# Side-chain edits to a nanobody against glucosamine 6-phosphate N-acetyltransferase

The target is glucosamine 6-phosphate N-acetyltransferase from Poales.

Target sequence: MTQTQACFADLATLGDNHYVGVIEDPVSGRILASGSVLIERKFIRGGCKVGHIEDVVVDKAARRIHLGQRIVDHLVHYAKTIGCYKVILDCKPDLRGFYKKCGFVESNVQMALYF

Starting nanobody (both chains are numbered sequentially): QVQLVESGGGLVQAGGSLRLSCAASGSDFIIIFRGWYRQAPGKQRELVAVITRRGVTRYADSVEGRSTISSDNAKNTVYLQLSSLKPEDTAVYYCNAMAKPPGSGFEFDSYWGQGTQVTVSS

Structure prediction before any mutation:
């Protein structure tokens, strides 16, 4: 099986504010990569939108065809298409290099309070 | 490792219904997707239904409107309810879980059950 040809995406959507994108094998429907965009609507600025990328995952067996970059690029394109003025995400430090290759820059730090 | 055990297959008359179950066991994995695939004799394995950990579902066109995928997190089990069964639904049905091991970056492994036969007679 040629992984390059098997990677054309089929998309899944849940509601107006949550998008799940996948890359799947077109013959079998196996999911090879996935990621989500959550849409935040900012009422203060005339309804501006921010996309929040979450849950980016790639099939370990399919890593050599750059599925990580492809799914992220797809999610960014989706966010642009629906009018987000930016997309943001949080990642582990060892993924900084990966997301920088996808065009992201470090901007802020995440603060968490656990209960 | 995630281990998957299917149940609920069997012989059924056309127009009937079946409920497939798949219990997952294992530790320290985050399951991203659970799903059902099927393979009829001489055909490639194909998607039937998938559900994400957030509850987003997707169905193959061939079973849209006749199937429901659901999960019970307390039992770590995914279900596929099939109704209005047709002879064309005859296949081995495989449970699938796509799970991320602890400490991995963003890579997941795909896990499969052994399969359960569904046979729909006319």
């Amino acid at each position: 099986m040629t992984q390059t040809q098997a990677c054309f995406a089929d998309l899944a959507t849940l509601g107006d504010n949550h998008y799940v994108g996948v890359i799947e094998d077109p013959v079998s429907g196996r999911i090879l990569a996935s990621g989500s965009v959550l849409i935040e609507r900012k009422f203060i600025r005339g309804g501006c939108k921010v996309g929040h990328i979450e849950d980016v995952v790639v099939d370990k067996a399919a890593r050599r065809i750059h599925l990580g970059q492809r799914i992220v690029d797809h999610l960014v394109h989706y966010a642009k298409t629906i009018g987000c003025y930016k997309v943001i995400l949080d990642c582990k430090p060892d993924l900084r290099g990966f997301y920088k290759k996808c065009g992201f820059v470090e901007s802020n730090v995440q603060m968490a309070l656990y209960f | 490792q995630v281990q998957l055990v299917e149940s609920g297959g069997g012989l059924v008359q056309a127009g009937g219904s079946l409920r497939l179950s798949c219990a997952a066991s294992g530790s320290d994995f985050i399951i991203i997707f659970r799903g059902w695939y099927r393979q009829a004799p001489g055909k490639q394995r194909e998607l039937v239904a998938v559900i994400t950990r957030r509850g987003v579902t997707r169905y193959a066109d061939s079973v849209e409107g006749r199937s429901t995928i659901s999960s019970d997190n307390a039992k770590n089990t995914v279900y596929l309810q099939l109704s209005s069964l047709k002879p064309e639904d005859t296949a081995v049905y495989y449970c699938n879980a796509m799970a991320k091991p602890p400490g991995s970056g963003f890579e997941f492994d795909s896990y499969w059950g052994q399969g359960t036969q569904v046979t729909v007679s006319s």

All structures and binding outcomes here are computational predictions, and none has been measured.

(1) The first mutant combines Val56→Phe in the binder's CDR2 with Met98→His in CDR3. Val56 rests on the target's Val20, and Met98 on its Ile31. Judged against the starting design, the mutant's predicted hold on the target is looser. Phe56 adds contacts with target His18 and Ser36, and His98 still meets target Ile31, but framework Leu47 loses its backbone hydrogen bond to target Ser28. The ring may be too bulky, or histidine too polar for an isoleucine partner. Neither edit is kept.

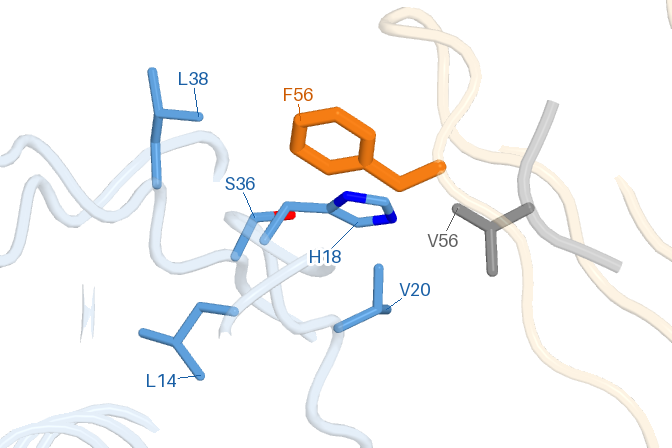
Val56→Phe near target His18, Val20 and Ser36, with the old side chain in gray, the new one in orange and target residues in blue. Only one of the repeated predictions is pictured each time, with dashes for its possible hydrogen bonds; only those that persist from model to model count as bonds in the text.

(2) Ser104→Pro and Glu107→Lys both lie in CDR3. Ser104 only grazes target Lys92, whereas Glu107 lies against target Lys60 and forms a salt bridge with target Arg63. Under these edits, interaction with the target is predicted to be strongly disfavoured. No reliable binding geometry emerges. A lysine would plausibly be repelled by this basic patch, although proline could also distort the loop. The starting design remains the running best.

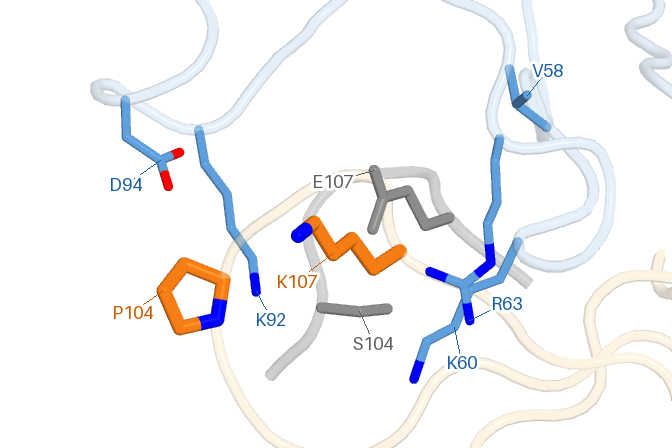
Glu107→Lys and Ser104→Pro, with target Lys60, Arg63 and Lys92.

(3) Arg34→Met in CDR1 and Pro101→Asp in CDR3 replace residues that make no stable contact with the target. Taken as a pair, the edits appear to favour binding in the model. The new side chains make no stable contact either, but binder Asp109 gains a salt bridge to target Lys60, and binder Val56 reaches target Ala12. The effect is presumably indirect, perhaps through loop shape or a more negative net charge. Both edits enter the running best.

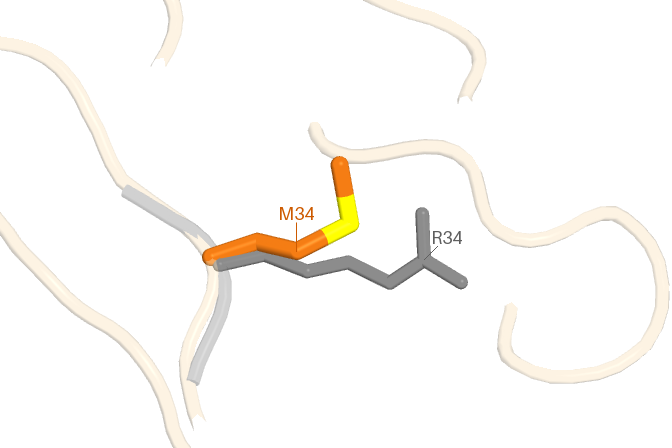
Arg34→Met, with no target residue near enough to be drawn.

(4) The next mutant carries Phe33→Asn in CDR1 and Ser110→Trp in CDR3. Phe33 packs against the target's Ile31 and Ser34, while Ser110 just brushes its Arg30. Introducing both brings a steep decline in predicted binding. The model cannot place this binder with confidence. Asparagine probably makes a poor substitute for a ring on a hydrophobic surface, and tryptophan may crowd the interface edge. Both are discarded.

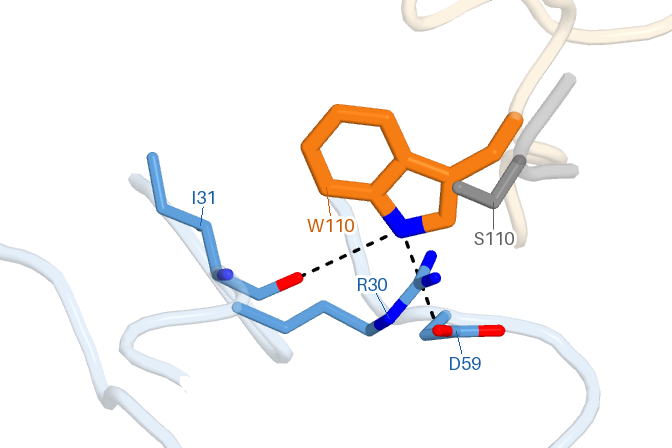
Ser110→Trp, with target Arg30, Ile31 and Asp59.

(5) Val56→Ala shortens a CDR2 side chain that now touches target Ala12, Leu14 and Val20. With respect to the target, this mutant is predicted to be a better binder than the running best. Ala56 contacts target Leu11 and Val20. Beside it, binder Thr57 gains a backbone hydrogen bond to target Ala12, and binder Arg58 trades packing on target Glu24 for packing on Ala9. The smaller residue seems to let the main chains approach closely enough to pair. The edit is carried forward.

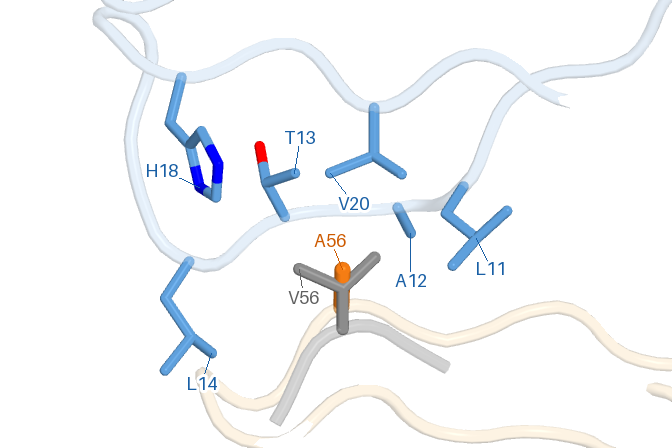
Val56→Ala, with target Leu11, Ala12, Leu14 and Val20.

(6) Arg54→Ala in CDR2 is paired with Pro102→Lys in CDR3. Arg54 lies on target His18 and forms a salt bridge with target Asp55, while Pro102 scarcely reaches target Lys92. If the binder is edited in this way, it is expected to bind about as strongly as before. Ala54 only skims target Leu14 and His18, and Lys102 has no lasting partner. The lost salt bridge may be worth little, as is common for solvent-exposed ion pairs, unless the second edit compensates. The running best is unchanged.

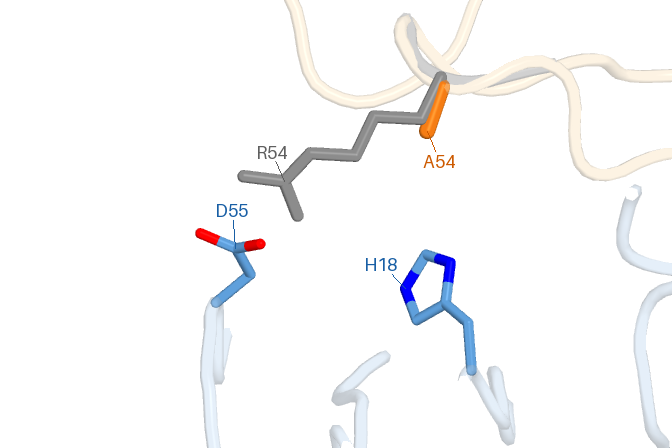
Arg54→Ala, with target His18 and Asp55.

(7) Ile31→Val alters a CDR1 residue with no consistent target contact, and Gly103→Ser a CDR3 residue at the fringe of target Lys92. Against the running best, the mutant's computed hold is neither firmer nor looser. Val31 also lacks a partner, and Ser103 remains marginal, although binder Arg58 regains packing on target Glu24. Both positions seem peripheral enough to accept modest changes. Neither edit is adopted.

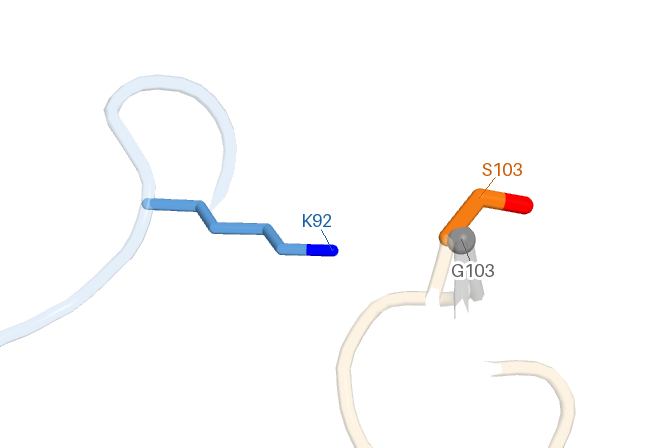
Gly103→Ser, with target Lys92.

(8) This mutant joins Thr57→Met in CDR2 to Met98→Phe in CDR3. Thr57 hydrogen-bonds through its backbone to target Ala12, and Met98 leans on target Ile31. With these edits, the modelled interaction is heavily disfavoured. Both contacts survive, so the contacts do not explain the loss. It is the second setback involving a ring at position 98, which hints that flexible methionine fits better, though each came with another edit. The mutant is set aside.

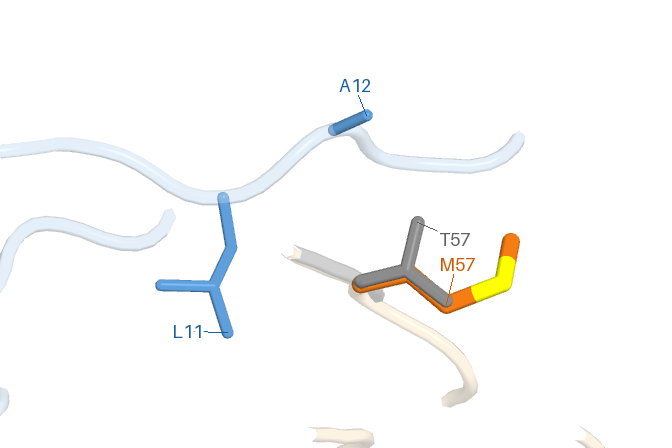
Thr57→Met, with target Leu11 and Ala12.

(9) Arg54→Tyr is combined with Phe108→Leu. In CDR2, Arg54 engages target His18 and Asp55. In CDR3, Phe108 packs against target Leu32, Val57, Val58 and Asp59, and its backbone hydrogen-bonds to Val58 and Lys60. Taken together, the edits appear to disfavour predicted binding severely. Tyr54 keeps both partners, with a hydrogen bond replacing the salt bridge. Leu108 retains the backbone bonds but loses target Leu32 and Asp59, and framework Tyr37 releases target Gly29. Since position 54 tolerated alanine, an underfilled site at 108 is the likelier cause. Both edits are dropped.

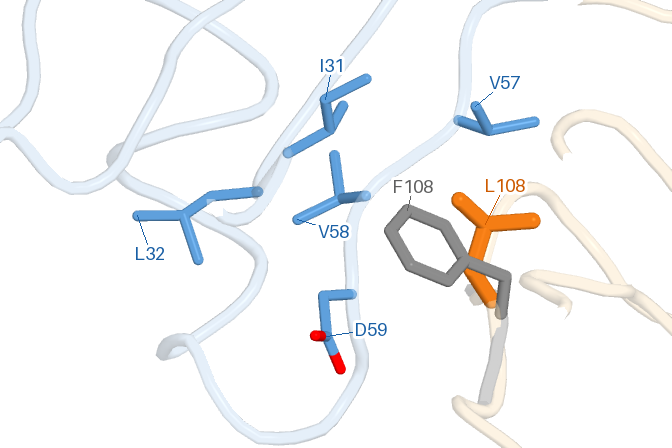
Phe108→Leu, with target Leu32, Val57, Val58 and Asp59.

(10) Ala56→Phe in CDR2 accompanies Lys100→Trp in CDR3. Ala56 sits against target Leu11 and Val20, and Lys100 lightly touches target Val57. Introduce the pair, and the computed result is a decline in binding. Trp100 packs on target Val57, and Phe56 spreads across target Ala12, Thr13, His18 and Val20. However, Phe56 gives up target Leu11, and binder Arg58 leaves target Ala9. Bulk at 56 may displace CDR2 despite the added contact, though the tryptophan could share the blame. The running best stands.

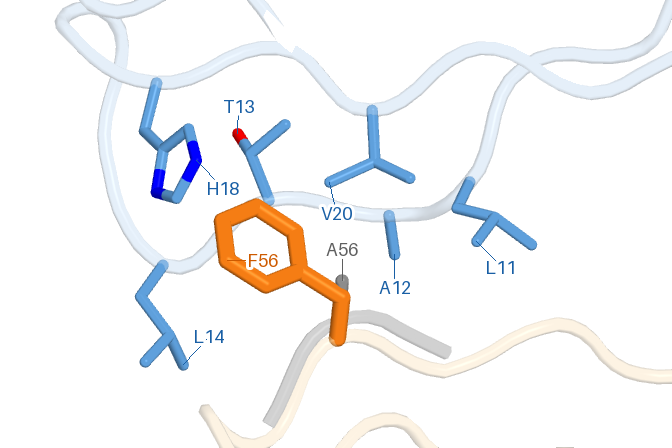
Ala56→Phe, with target Leu11, Ala12, Thr13, His18 and Val20.

(11) Phe108→His changes only the CDR3 ring that lies among target Leu32, Val57, Val58 and Asp59. The mutant is predicted to be a far worse binder of the target than the running best. His108 preserves the backbone bonds but packs only on target Val57. Binder Glu107 also loses its salt bridge to target Arg63, and binder Met98 shifts off target Ile31. A smaller, polar ring apparently cannot fill this largely hydrophobic site, and backbone pairing does not make up for it. Phe108 is retained.

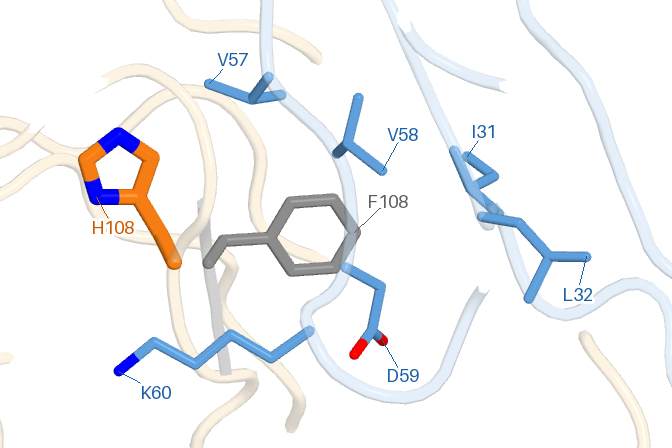
Phe108→His, with target Leu32, Val57, Val58, Asp59 and Lys60.

(12) Arg54→Lys and Gly55→Gln alter neighbours in CDR2. Arg54 contacts target His18 and Asp55, while Gly55 hardly touches target Ala12. So edited, the binder is expected to bind more strongly. Lys54 maintains the packing and the salt bridge, Gln55 reaches target Leu14, and binder Arg58 again packs on target Glu24. The gain could reflect the added surface or a better fit of lysine, which this mutant cannot distinguish. Both edits join the running best.

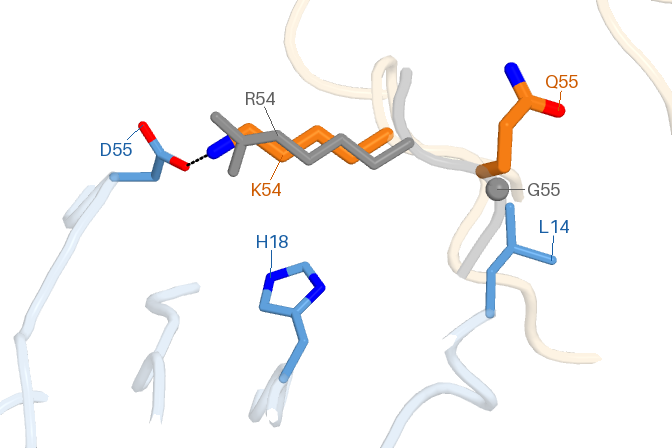
Arg54→Lys and Gly55→Gln, with target Leu14, His18 and Asp55.

(13) Ala56→Arg in CDR2 is tested with Phe106→Met in CDR3. Ala56 now touches target Leu11 and Thr13. Phe106 packs against target Val58 and the helix residues Leu95 and Phe98, with a backbone hydrogen bond to Val58. Compared with the running best, the mutant's predicted grip is looser. Arg56 gains a salt bridge to target Asp16 and a hydrogen bond to target His18, but binder Gln55 loses target Leu14. Met106 keeps the helix contacts and backbone bond, while its packing moves from target Val58 to target Val56. Crowding at binder position 56 or loss of the ring may outweigh the new polar bonds. Neither edit is kept.

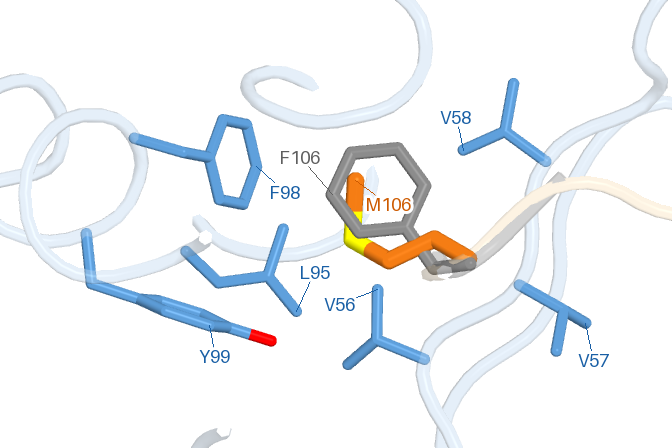
Phe106→Met, with target Val56, Val58, Leu95 and Phe98.

(14) Ile32→Val trims a CDR1 residue resting on target Val57, and Gln55→Gly removes the CDR2 side chain touching target Leu14. Under this pair, the modelled interaction is essentially unaffected. Val32 still reaches target Val57, whereas Gly55 merely skims target Ala12. The Leu14 contact thus seems dispensable, and Lys54 may have mattered more in mutant 12, although the valine edit clouds that inference. The running best keeps Ile32 and Gln55.

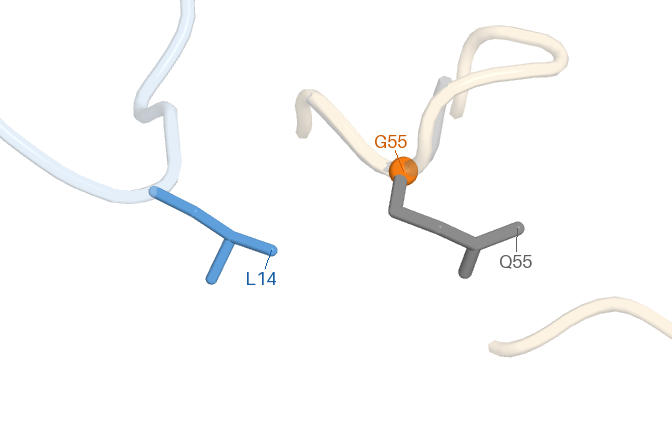
Gln55→Gly, with target Leu14.

(15) Ala56→Leu and Thr57→Trp enlarge adjacent CDR2 residues. Ala56 contacts target Leu11 and Thr13, and Thr57 pairs with the backbone of target Ala12. Considered jointly, the edits appear to disfavour binding in the prediction. Leu56 adds target Ala12 and Val20, and Trp57 packs on Ala12 while keeping the backbone bond, but binder Gln55 loses target Leu14. Once more, a larger residue at 56 brings more contact in a poorer design, which suggests limited room. The mutant is not retained.

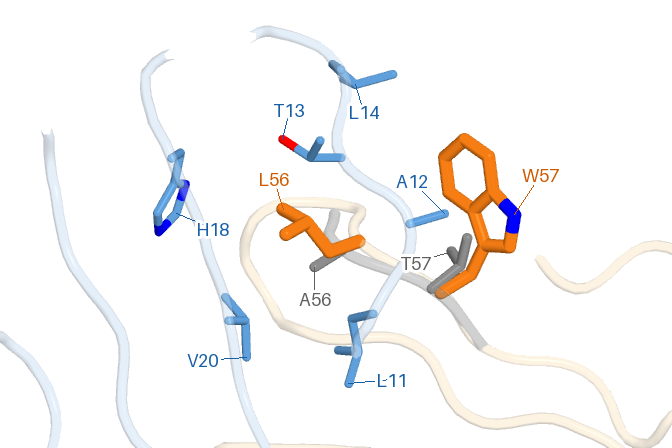
Ala56→Leu and Thr57→Trp, with target Leu11, Ala12, Thr13, Leu14 and Val20.

(16) Phe108→Trp enlarges the CDR3 ring that contacts target Leu32 and Val57 to Asp59. Introducing it lowers predicted binding. Trp108 keeps these contacts and the backbone bonds, and extends to target Ile31, Ala33 and Ser34. Meanwhile, binder Tyr37 loses its packing on target Gly29, and binder Arg58 its packing on target Glu24. The indole may be too large to fit without shifting the binder, so phenylalanine stays.

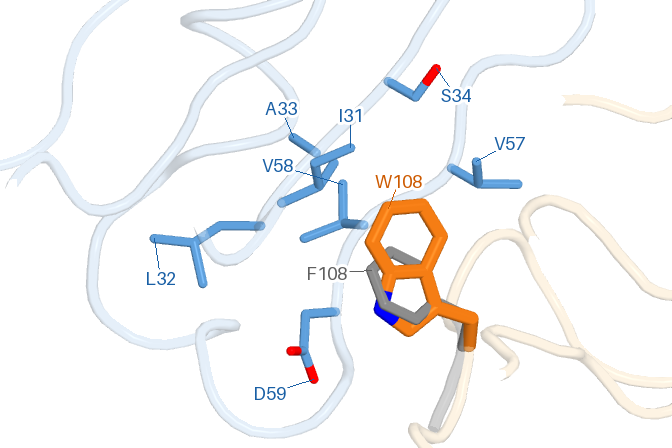
Phe108→Trp, with target Ile31, Leu32, Ala33, Ser34 and Val57 to Asp59.

The best design overall is mutant 12, which carries Arg34→Met, Arg54→Lys, Gly55→Gln, Val56→Ala and Pro101→Asp. It is predicted to bind far better than the starting nanobody, with moderate confidence in the modelled interface.

Final sequence: QVQLVESGGGLVQAGGSLRLSCAASGSDFIIIFMGWYRQAPGKQRELVAVITRKQATRYADSVEGRSTISSDNAKNTVYLQLSSLKPEDTAVYYCNAMAKDPGSGFEFDSYWGQGTQVTVSS

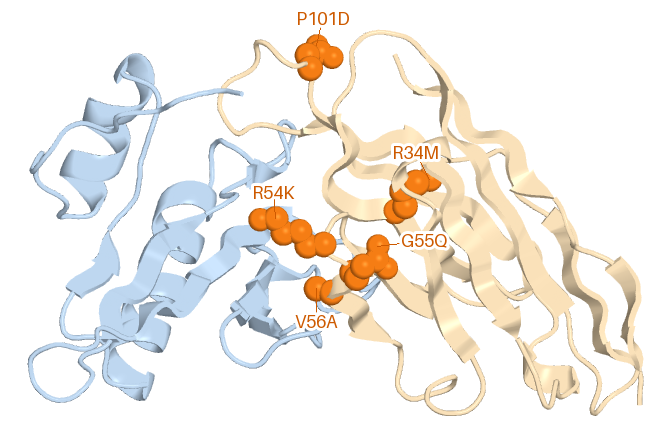
The final complex, with the target in pale blue, the binder in pale orange and side chains that differ from the start as orange spheres.

For this target, the predictions favour a CDR3 that pairs with the backbone at target Val58 and Lys60 and sets a phenylalanine, at binder position 108, against target Leu32, Val57 and Val58. Histidine and tryptophan each do worse there, as does the leucine-bearing mutant. Evidence from paired edits also supports keeping binder Phe106 against target Leu95 and Phe98, acidic Glu107 beside target Lys60 and Arg63, and hydrophobic Phe33 and Met98 on target Ile31. Framework Tyr37, Leu47 and Trp112 cover the target's Ser28 to Arg30 loop, but their importance is untested.

In CDR2, the predictions favour a small residue at 56, with Thr57 bonded to the backbone of target Ala12. Lys54 and Gln55 help as a pair, as do Met34 and Asp101 away from direct contact. The changes to avoid are bulk at binder position 56, a different size or polarity at 108 and, less certainly, positive charge at 107, a polar residue at 33 or a ring at 98.